# Mutating a minibinder against a Spongiibacteraceae dehydrogenase

The target was a dehydrogenase from Spongiibacteraceae, possibly a single domain of it: MQSRNEYFYQLFSELQKQCKDKVAGHLGHSEESNEQLLNDLDTLLKQFGQKTDYVDLGGDILQRIISHYPDITPLMHRDLLWFCGGQCLHYLGDEELERYQLIEERYFQAEAANYREIRAQAFGMH

The starting design was a 63-residue minibinder: MPAELLARVTIYVDGREFTFEAYESRGPFRDARRYVQRAYPRASPRTVAYIVFLLVREFGLLA

This is the structural model for those sequences.
Amino acid sequence: MQSRNEYFYQLFSELQKQCKDKVAGHLGHSEESNEQLLNDLDTLLKQFGQKTDYVDLGGDILQRIISHYPDITPLMHRDLLWFCGGQCLHYLGDEELERYQLIEERYFQAEAANYREIRAQAFGMH
Amino acid sequence: MPAELLARVTIYVDGREFTFEAYESRGPFRDARRYVQRAYPRASPRTVAYIVFLLVREFGLLA
Repeated sequence: MQSRNEYFYQLFSELQKQCKDKVAGHLGHSEESNEQLLNDLDTLLKQFGQKTDYVDLGGDILQRIISHYPDITPLMHRDLLWFCGGQCLHYLGDEELERYQLIEERYFQAEAANYREIRAQAFGMH
Repeated sequence: MPAELLARVTIYVDGREFTFEAYESRGPFRDARRYVQRAYPRASPRTVAYIVFLLVREFGLLA
């Protein structure tokens, strides 16, 4: 996955898969709440990359998961919090924010950039 | 040809005014960070990232 949009689309697609797996038969949540979550994820993915409010919808989805789906929250990739921004940035630490800023600076300056590779280098292990 | 101005945005954070002009650039995050650090030199890394994100998003530089 090379582009920024392809990288985050893939992360949201994985989140959708986790939500579908975890809400099936889940006794702690209403069927209406689960249906709304899955419908919103489907809407987000259909609108992804367009000049719409899909990023705001994304942020609403993530905050709903954090507040109401503690079994899904650990499966949510933290990069999604950076992507959606706004109030989601409150869940990220100062070092994470600095690394995300570095990733974006490197990505937008590079020719033929690969977002996954740049992200891996910024969060790379010693 | 000179770079075309894409957007001019003014925001207020903690009672501070930030005005940033975005031109066609391959470094929107770097340009915004440098501006914010110059305009608010005591800002924490969290505050810098927040303001930079608002500026870049307001410019529509994230596709």

Every structure and binding outcome here was computed, not measured.

The binder lay against a largely helical, acidic surface. Its first helix presented P28, F29, R30 and R33 to the target's E104, E105 and F108. Its second helix set P45 and R46 near the target's D94, L97 and E98, F53 against the target's W82, and R57 opposite the target's D56. Each mutant was built from, and compared with, the working design, meaning the best so far. Mutated residues always belong to the binder.

Mutant 1 combined R30A, P45V and F53R. R30 had rested on the target's E105, P45 on its E98, and F53 on its W82 and G85. With these mutations, the binder was predicted to grip the target better, and this became the working design. A30 still touched the target's E105, while V45 added its D94. R53 packed on the target's W82 and L89 and hydrogen-bonded to its backbone at W82 and F83, despite the like charge of the target's R4 nearby. Arginine can donate hydrogen bonds that phenylalanine cannot, which may have helped, although no mutation was isolated.

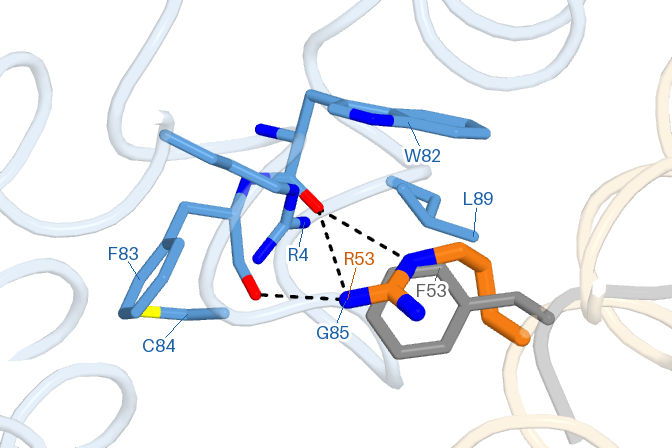
F53R beside the target's R4, W82, F83 and L89, with the old side chain gray, the new one orange and target residues blue. These views use one predicted model apiece and draw its polar contacts as dashes; a bond that most other predictions lack is treated as absent in the text.

Mutant 2 carried R33K. R33 had packed on the target's Q101 and E105 and formed a salt bridge with the latter. The predicted consequence was preserved binding, so the working design stood. K33 kept the salt bridge and the contact with the target's Q101, though packing on its E105 fell away. Either positive side chain apparently served.

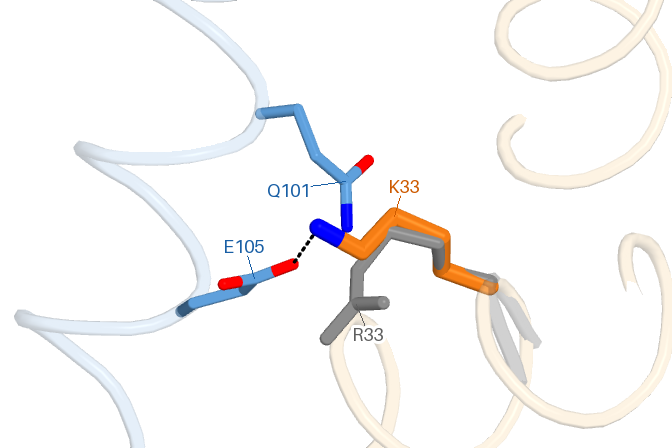
R33K with the target's Q101 and E105.

Mutant 3 combined P28S, A30R and R33Y. P28 had lain on the target's F108, A30 on its E105, and R33 had paired with that glutamate. What these mutations did to predicted binding was weaken it greatly, and they were discarded. No reliable bound arrangement emerged. Losing the positive charge at 33 or the rigid proline at 28 could have been responsible.

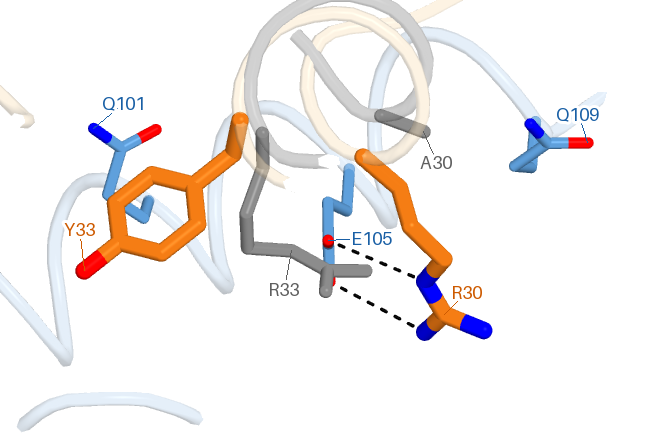
A30R and R33Y near the target's Q101, E105 and Q109.

Mutant 4 combined R26Y, V45Y and R57F. R26 had made a backbone hydrogen bond to the target's Q109, V45 had touched its D94 and E98, and R57 had paired with its D56. My read of the prediction was a large loss in affinity, so none was kept. The binder could not be placed with confidence. Trading arginines for bulky rings may have suited this acidic surface poorly.

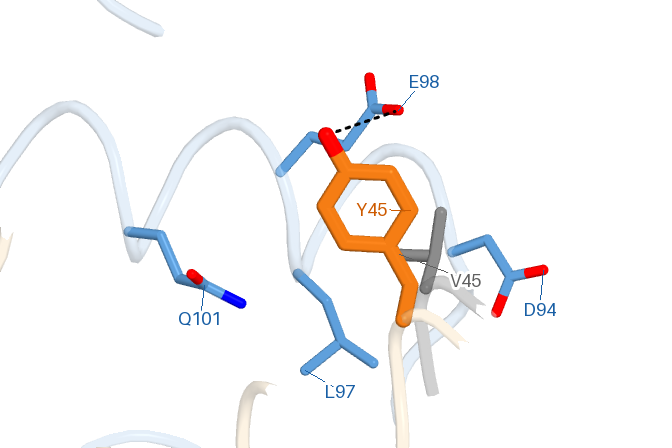
V45Y among the target's D94, L97, E98 and Q101.

Mutant 5 combined F29L, R53H and R57N. F29 had packed on the target's W82, E104 and F108, with a backbone hydrogen bond to its Q101. R53 had bonded to the target's backbone, and R57 had paired with its D56. Modeling suggested that the binder lost much of its affinity, and the working design stayed. L29 no longer reached the target's W82 or Q101, and N57 had no lasting partner. H53 retained the backbone bonds but left the target's L89, so those bonds alone seemed insufficient.

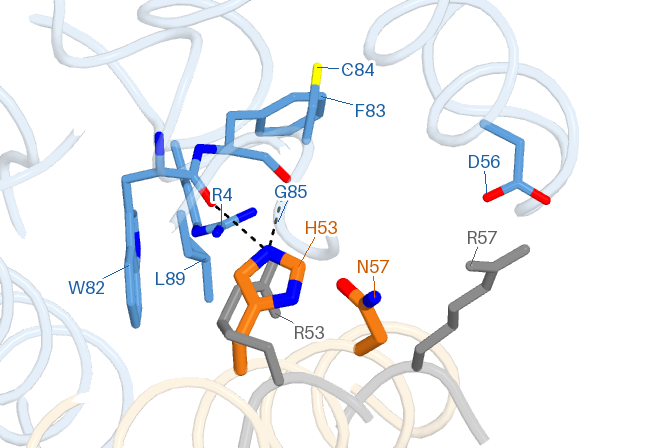
R53H and R57N with the target's D56, W82, F83 and L89.

Mutant 6 combined R26M, G27V and Y50M. R26 had hydrogen-bonded to the target's Q109, G27 had grazed its F108, and Y50 had rested on its G86. This variant was a drop, predicted to bind worse. M26 lost steady contact, V27 only brushed the target's F108 and Q109, and M50 moved onto its L89. Replacing the flexible glycine with branched valine may have strained the binder's loop.

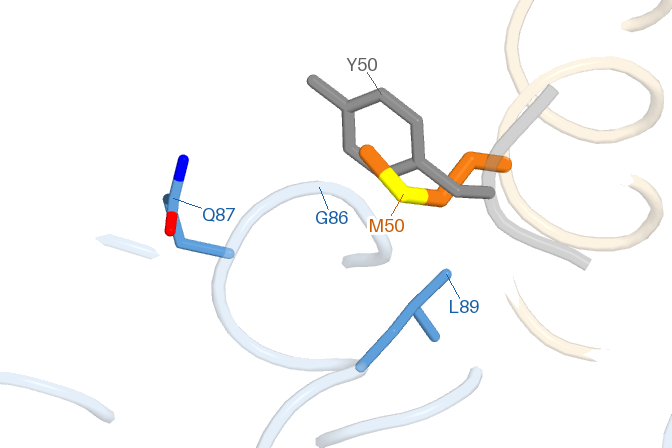
Y50M near the target's G86, Q87 and L89.

Mutant 7 carried F29Y, at the ring that lay against the target's W82, E104 and F108. With F29Y, the binder was predicted to grip about the same, and the mutation was not adopted. Y29 packed on the target's E104, E105 and F108 and kept the backbone bond to its Q101, but left its W82. The added hydroxyl seemed tolerated without bringing a benefit.

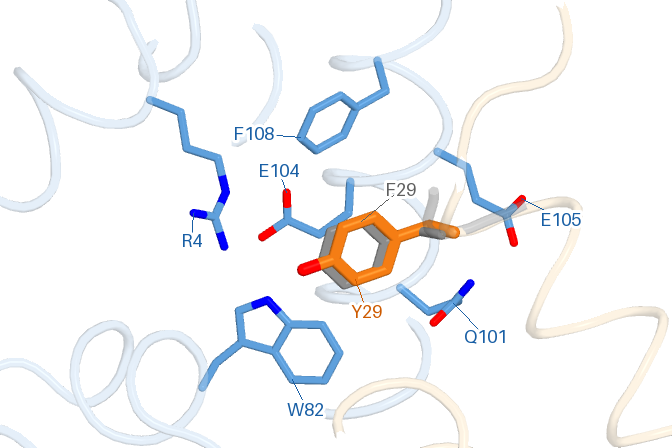
F29Y with the target's W82, Q101, E104, E105 and F108.

Mutant 8 combined F29Y, A30V and R33Q. F29 had lain against the target's W82, E104 and F108, A30 on its E105, and R33 had paired with that glutamate. The expected consequence was severely weakened binding, so the set was rejected. No dependable complex was found. Because F29Y alone had been neutral, suspicion fell on the branched valine at 30 or the lost charge at 33.

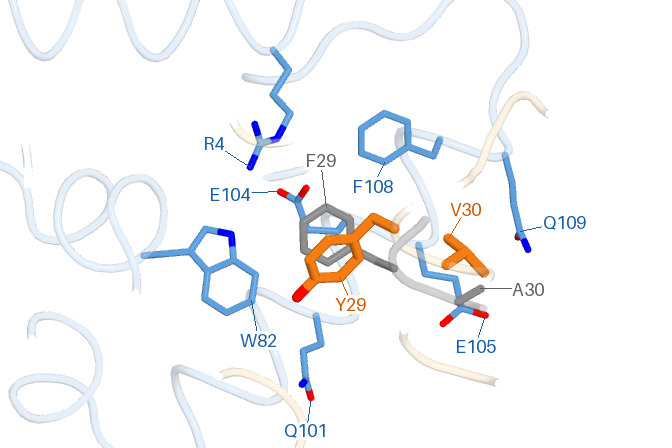
F29Y and A30V near the target's E104, E105 and F108.

Mutant 9 combined F29M, R53K and R57N. F29 and R53 had both touched the target's W82, with R53 bonding to its backbone, and R57 had paired with its D56. What these mutations did to modelled binding was weaken it sharply, and none carried forward. M29 lost the target's W82 and F108, K53 bonded to its backbone only at F83, and N57 made no stable contact. Lysine kept the charge but perhaps could not replace arginine's broad hydrogen-bonding group.

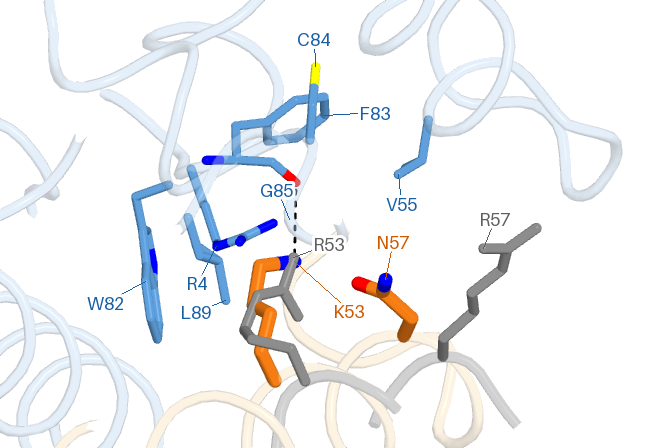
R53K and R57N with the target's R4, V55, W82 and F83.

Mutant 10 carried V56M, at a second-helix position that had no persistent target contact. My read of the prediction was a large gain in affinity, and this became the working design. M56 made no persistent contact either. Elsewhere, the binder's R46 gained packing on the target's L89 and H90, and its A49 shifted from the target's L97 to W82, while P28 and F29 each loosened their hold. Methionine may have reseated the helices, but the contacts did not explain the size of the gain.

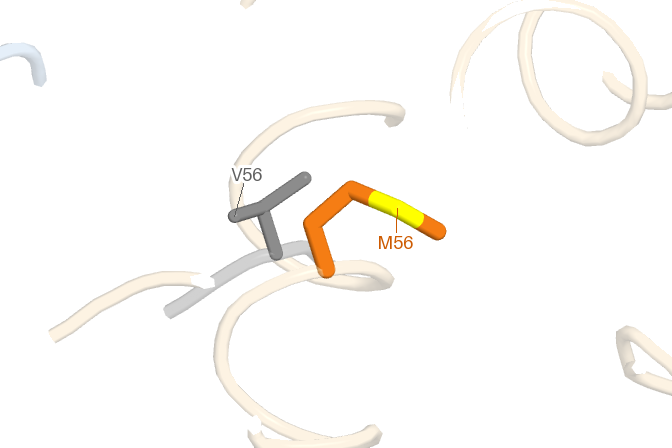
V56M, with no target residue close enough to be drawn.

Mutant 11 combined R46W, R53Y and L61M. R46 had hydrogen-bonded to the target's backbone at L89 and L92, R53 had done so at its W82 and F83, and L61 had touched its F108. Modeling suggested a steep loss of affinity, so the working design stood. The new residues kept most contacts, but W46 lost the bond to the target's L92, and the binder's F29 left the target's Q101 and F108. Lost positive charge or crowding by the rings may have contributed.

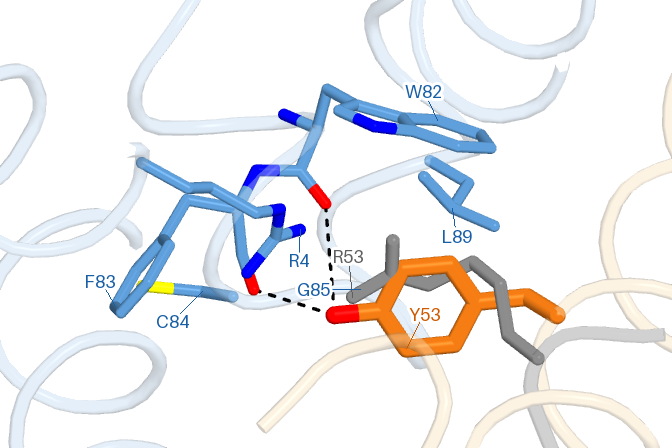
R53Y beside the target's R4, W82, F83 and L89.

Mutant 12 combined V45A, R46E and V52A. V45 had packed on the target's D94, L97 and E98, R46 had bonded to its backbone at L89 and L92, and V52 had grazed its Q101. This variant was a drop, expected to bind far worse. Its placement was uncertain. Glutamate near the target's D94 and E98 plausibly caused repulsion, while the alanines offered less packing surface.

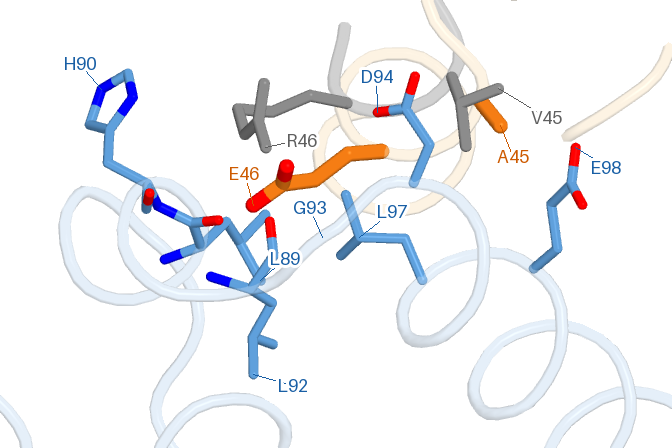
R46E and V45A laid onto the earlier design's pose, near the target's L89, D94, L97 and E98.

Mutant 13 combined F29Y, R33M and A49K. F29 had spanned the target's Q101, E104, E105 and F108, R33 had paired with its E105, and A49 had touched its W82. With these mutations, the binder was predicted to grip far worse, and they were set aside. No trustworthy binding geometry appeared. Methionine could not form the salt bridge, and lysine may have been too large for position 49.

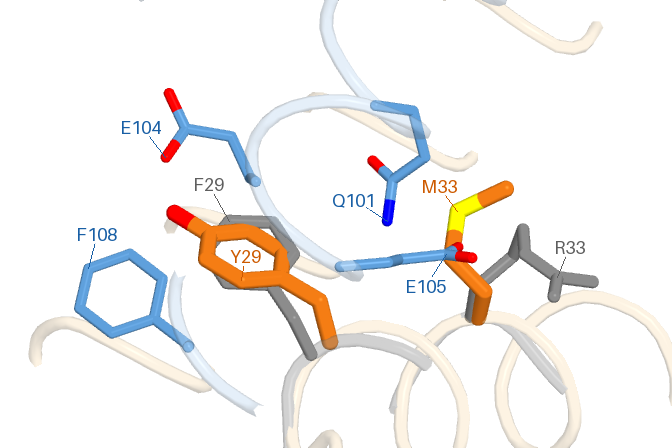
F29Y and R33M laid onto the earlier design's pose, with the target's Q101, E104, E105 and F108.

Mutant 14 combined F29H, R33L and A49S. F29 and R33 had shared the target's Q101 and E105, and A49 had rested on its W82. The computed consequence was greatly weakened binding, so nothing was kept. Again the binder found no convincing position. Every mutant lacking the charge at 33 had behaved this way, suggesting that it mattered, though each carried other mutations.

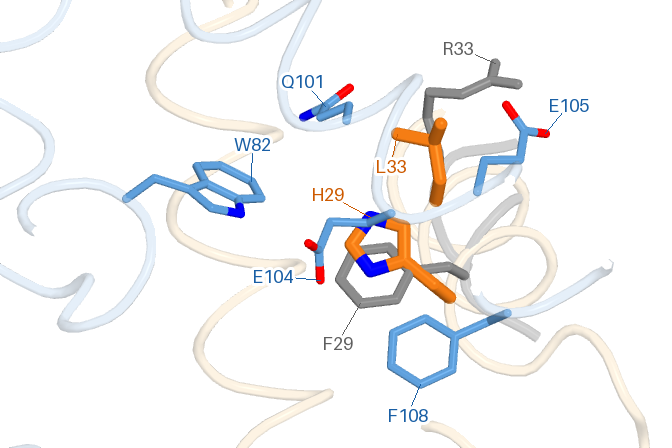
F29H and R33L near the target's W82, Q101, E105 and F108.

Mutant 15 combined V9A, P28A and R53F. V9, in a strand, had no regular target contact, P28 had skimmed the target's F108, and R53 had bonded to its backbone at W82 and F83. What these mutations did to predicted binding was weaken it, and the working design remained. Neither alanine held onto the target. F53 packed on the target's W82, C84 and G85 without hydrogen bonds, which fitted a preference for arginine without proving it.

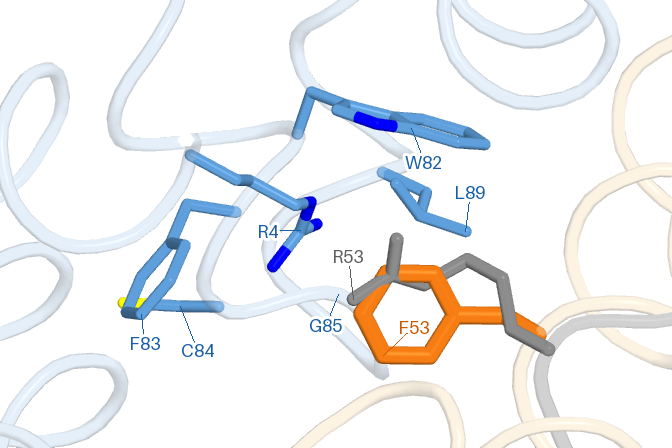
R53F with the target's W82, F83, C84 and G85.

Mutant 16 combined F29Y, V52T and F59L. F29 had spanned the target's Q101, E104, E105 and F108, V52 had brushed its Q101, and F59 had no lasting target contact. My read of the prediction was a gain in affinity, making this the working design. Y29 hydrogen-bonded to the target's Q101 and left its F108, which the binder's P28 and M56 now packed against. T52 still only brushed the target, and L59 stayed clear. Since F29Y had earlier been neutral alone, the gain may have come from the other mutations or from joint repacking.

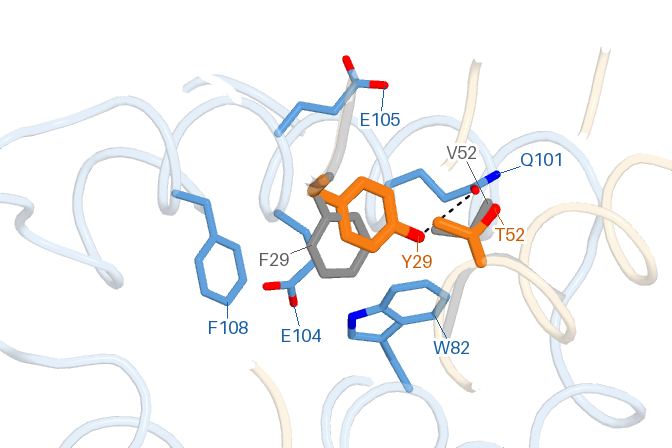
F29Y and V52T near the target's Q101, E104, E105 and F108.

Mutant 17 combined R46V, Y50H and R57S. R46 had bonded to the target's backbone at L89 and L92, Y50 had packed on its G86 and L89, and R57 had paired with its D56. Modeling suggested that the binder retained its affinity, and the working design was unchanged. V46 lost the hydrogen bonds but kept packing on the target's L89, H90 and L97. H50 made only glancing contact, S57 had no steady partner, and the binder's R53 regained the target's L89. The polar contacts at 46 and 57 thus appeared dispensable in this setting.

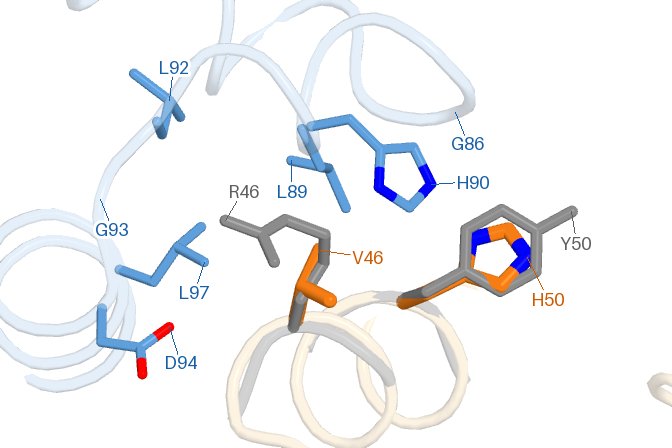
R46V and Y50H near the target's G86, L89, H90 and L97.

The best design overall was mutant 16, carrying F29Y, R30A, P45V, V52T, F53R, V56M and F59L. Its interface was confidently modelled, and it was predicted to bind far better than the start: MPAELLARVTIYVDGREFTFEAYESRGPYADARRYVQRAYPRASVRTVAYITRLLMRELGLLA

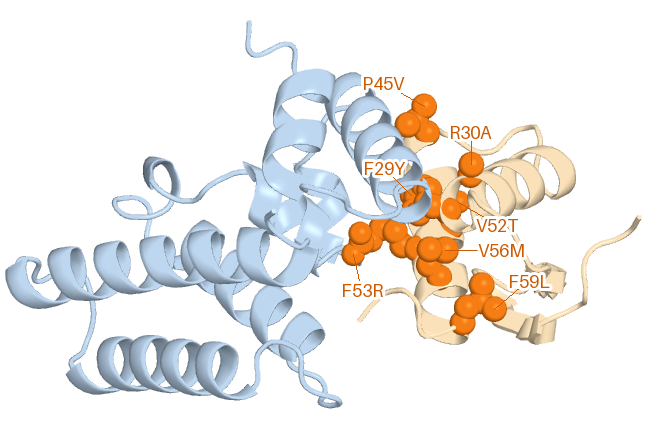
The final complex, with the target pale blue, the binder pale orange and side chains that differ from the start as orange spheres.

The predictions favored a binder that met this target with both helices. On the first, they favored phenylalanine or tyrosine at 29 against the target's Q101, E104 and E105, and arginine or lysine at 33 to pair with its E105. On the second, they favored valine at 45 and a side chain at 46, arginine or valine, that packed on the target's L89, H90 and L97. Alanine at 49 and arginine at 53 suited the target's W82 and the backbone beside it. Methionine at 56, which ended up against the target's F108, gave the clearest predicted gain from a single mutation.

The things to avoid were less certain, because they came from combined mutations. The predictions disfavored an uncharged residue at 33, an acidic one at 46, bulky rings at 45 or 46, and replacing the aromatic ring at 29 with leucine, methionine or histidine. They also disfavored every tested replacement for R53.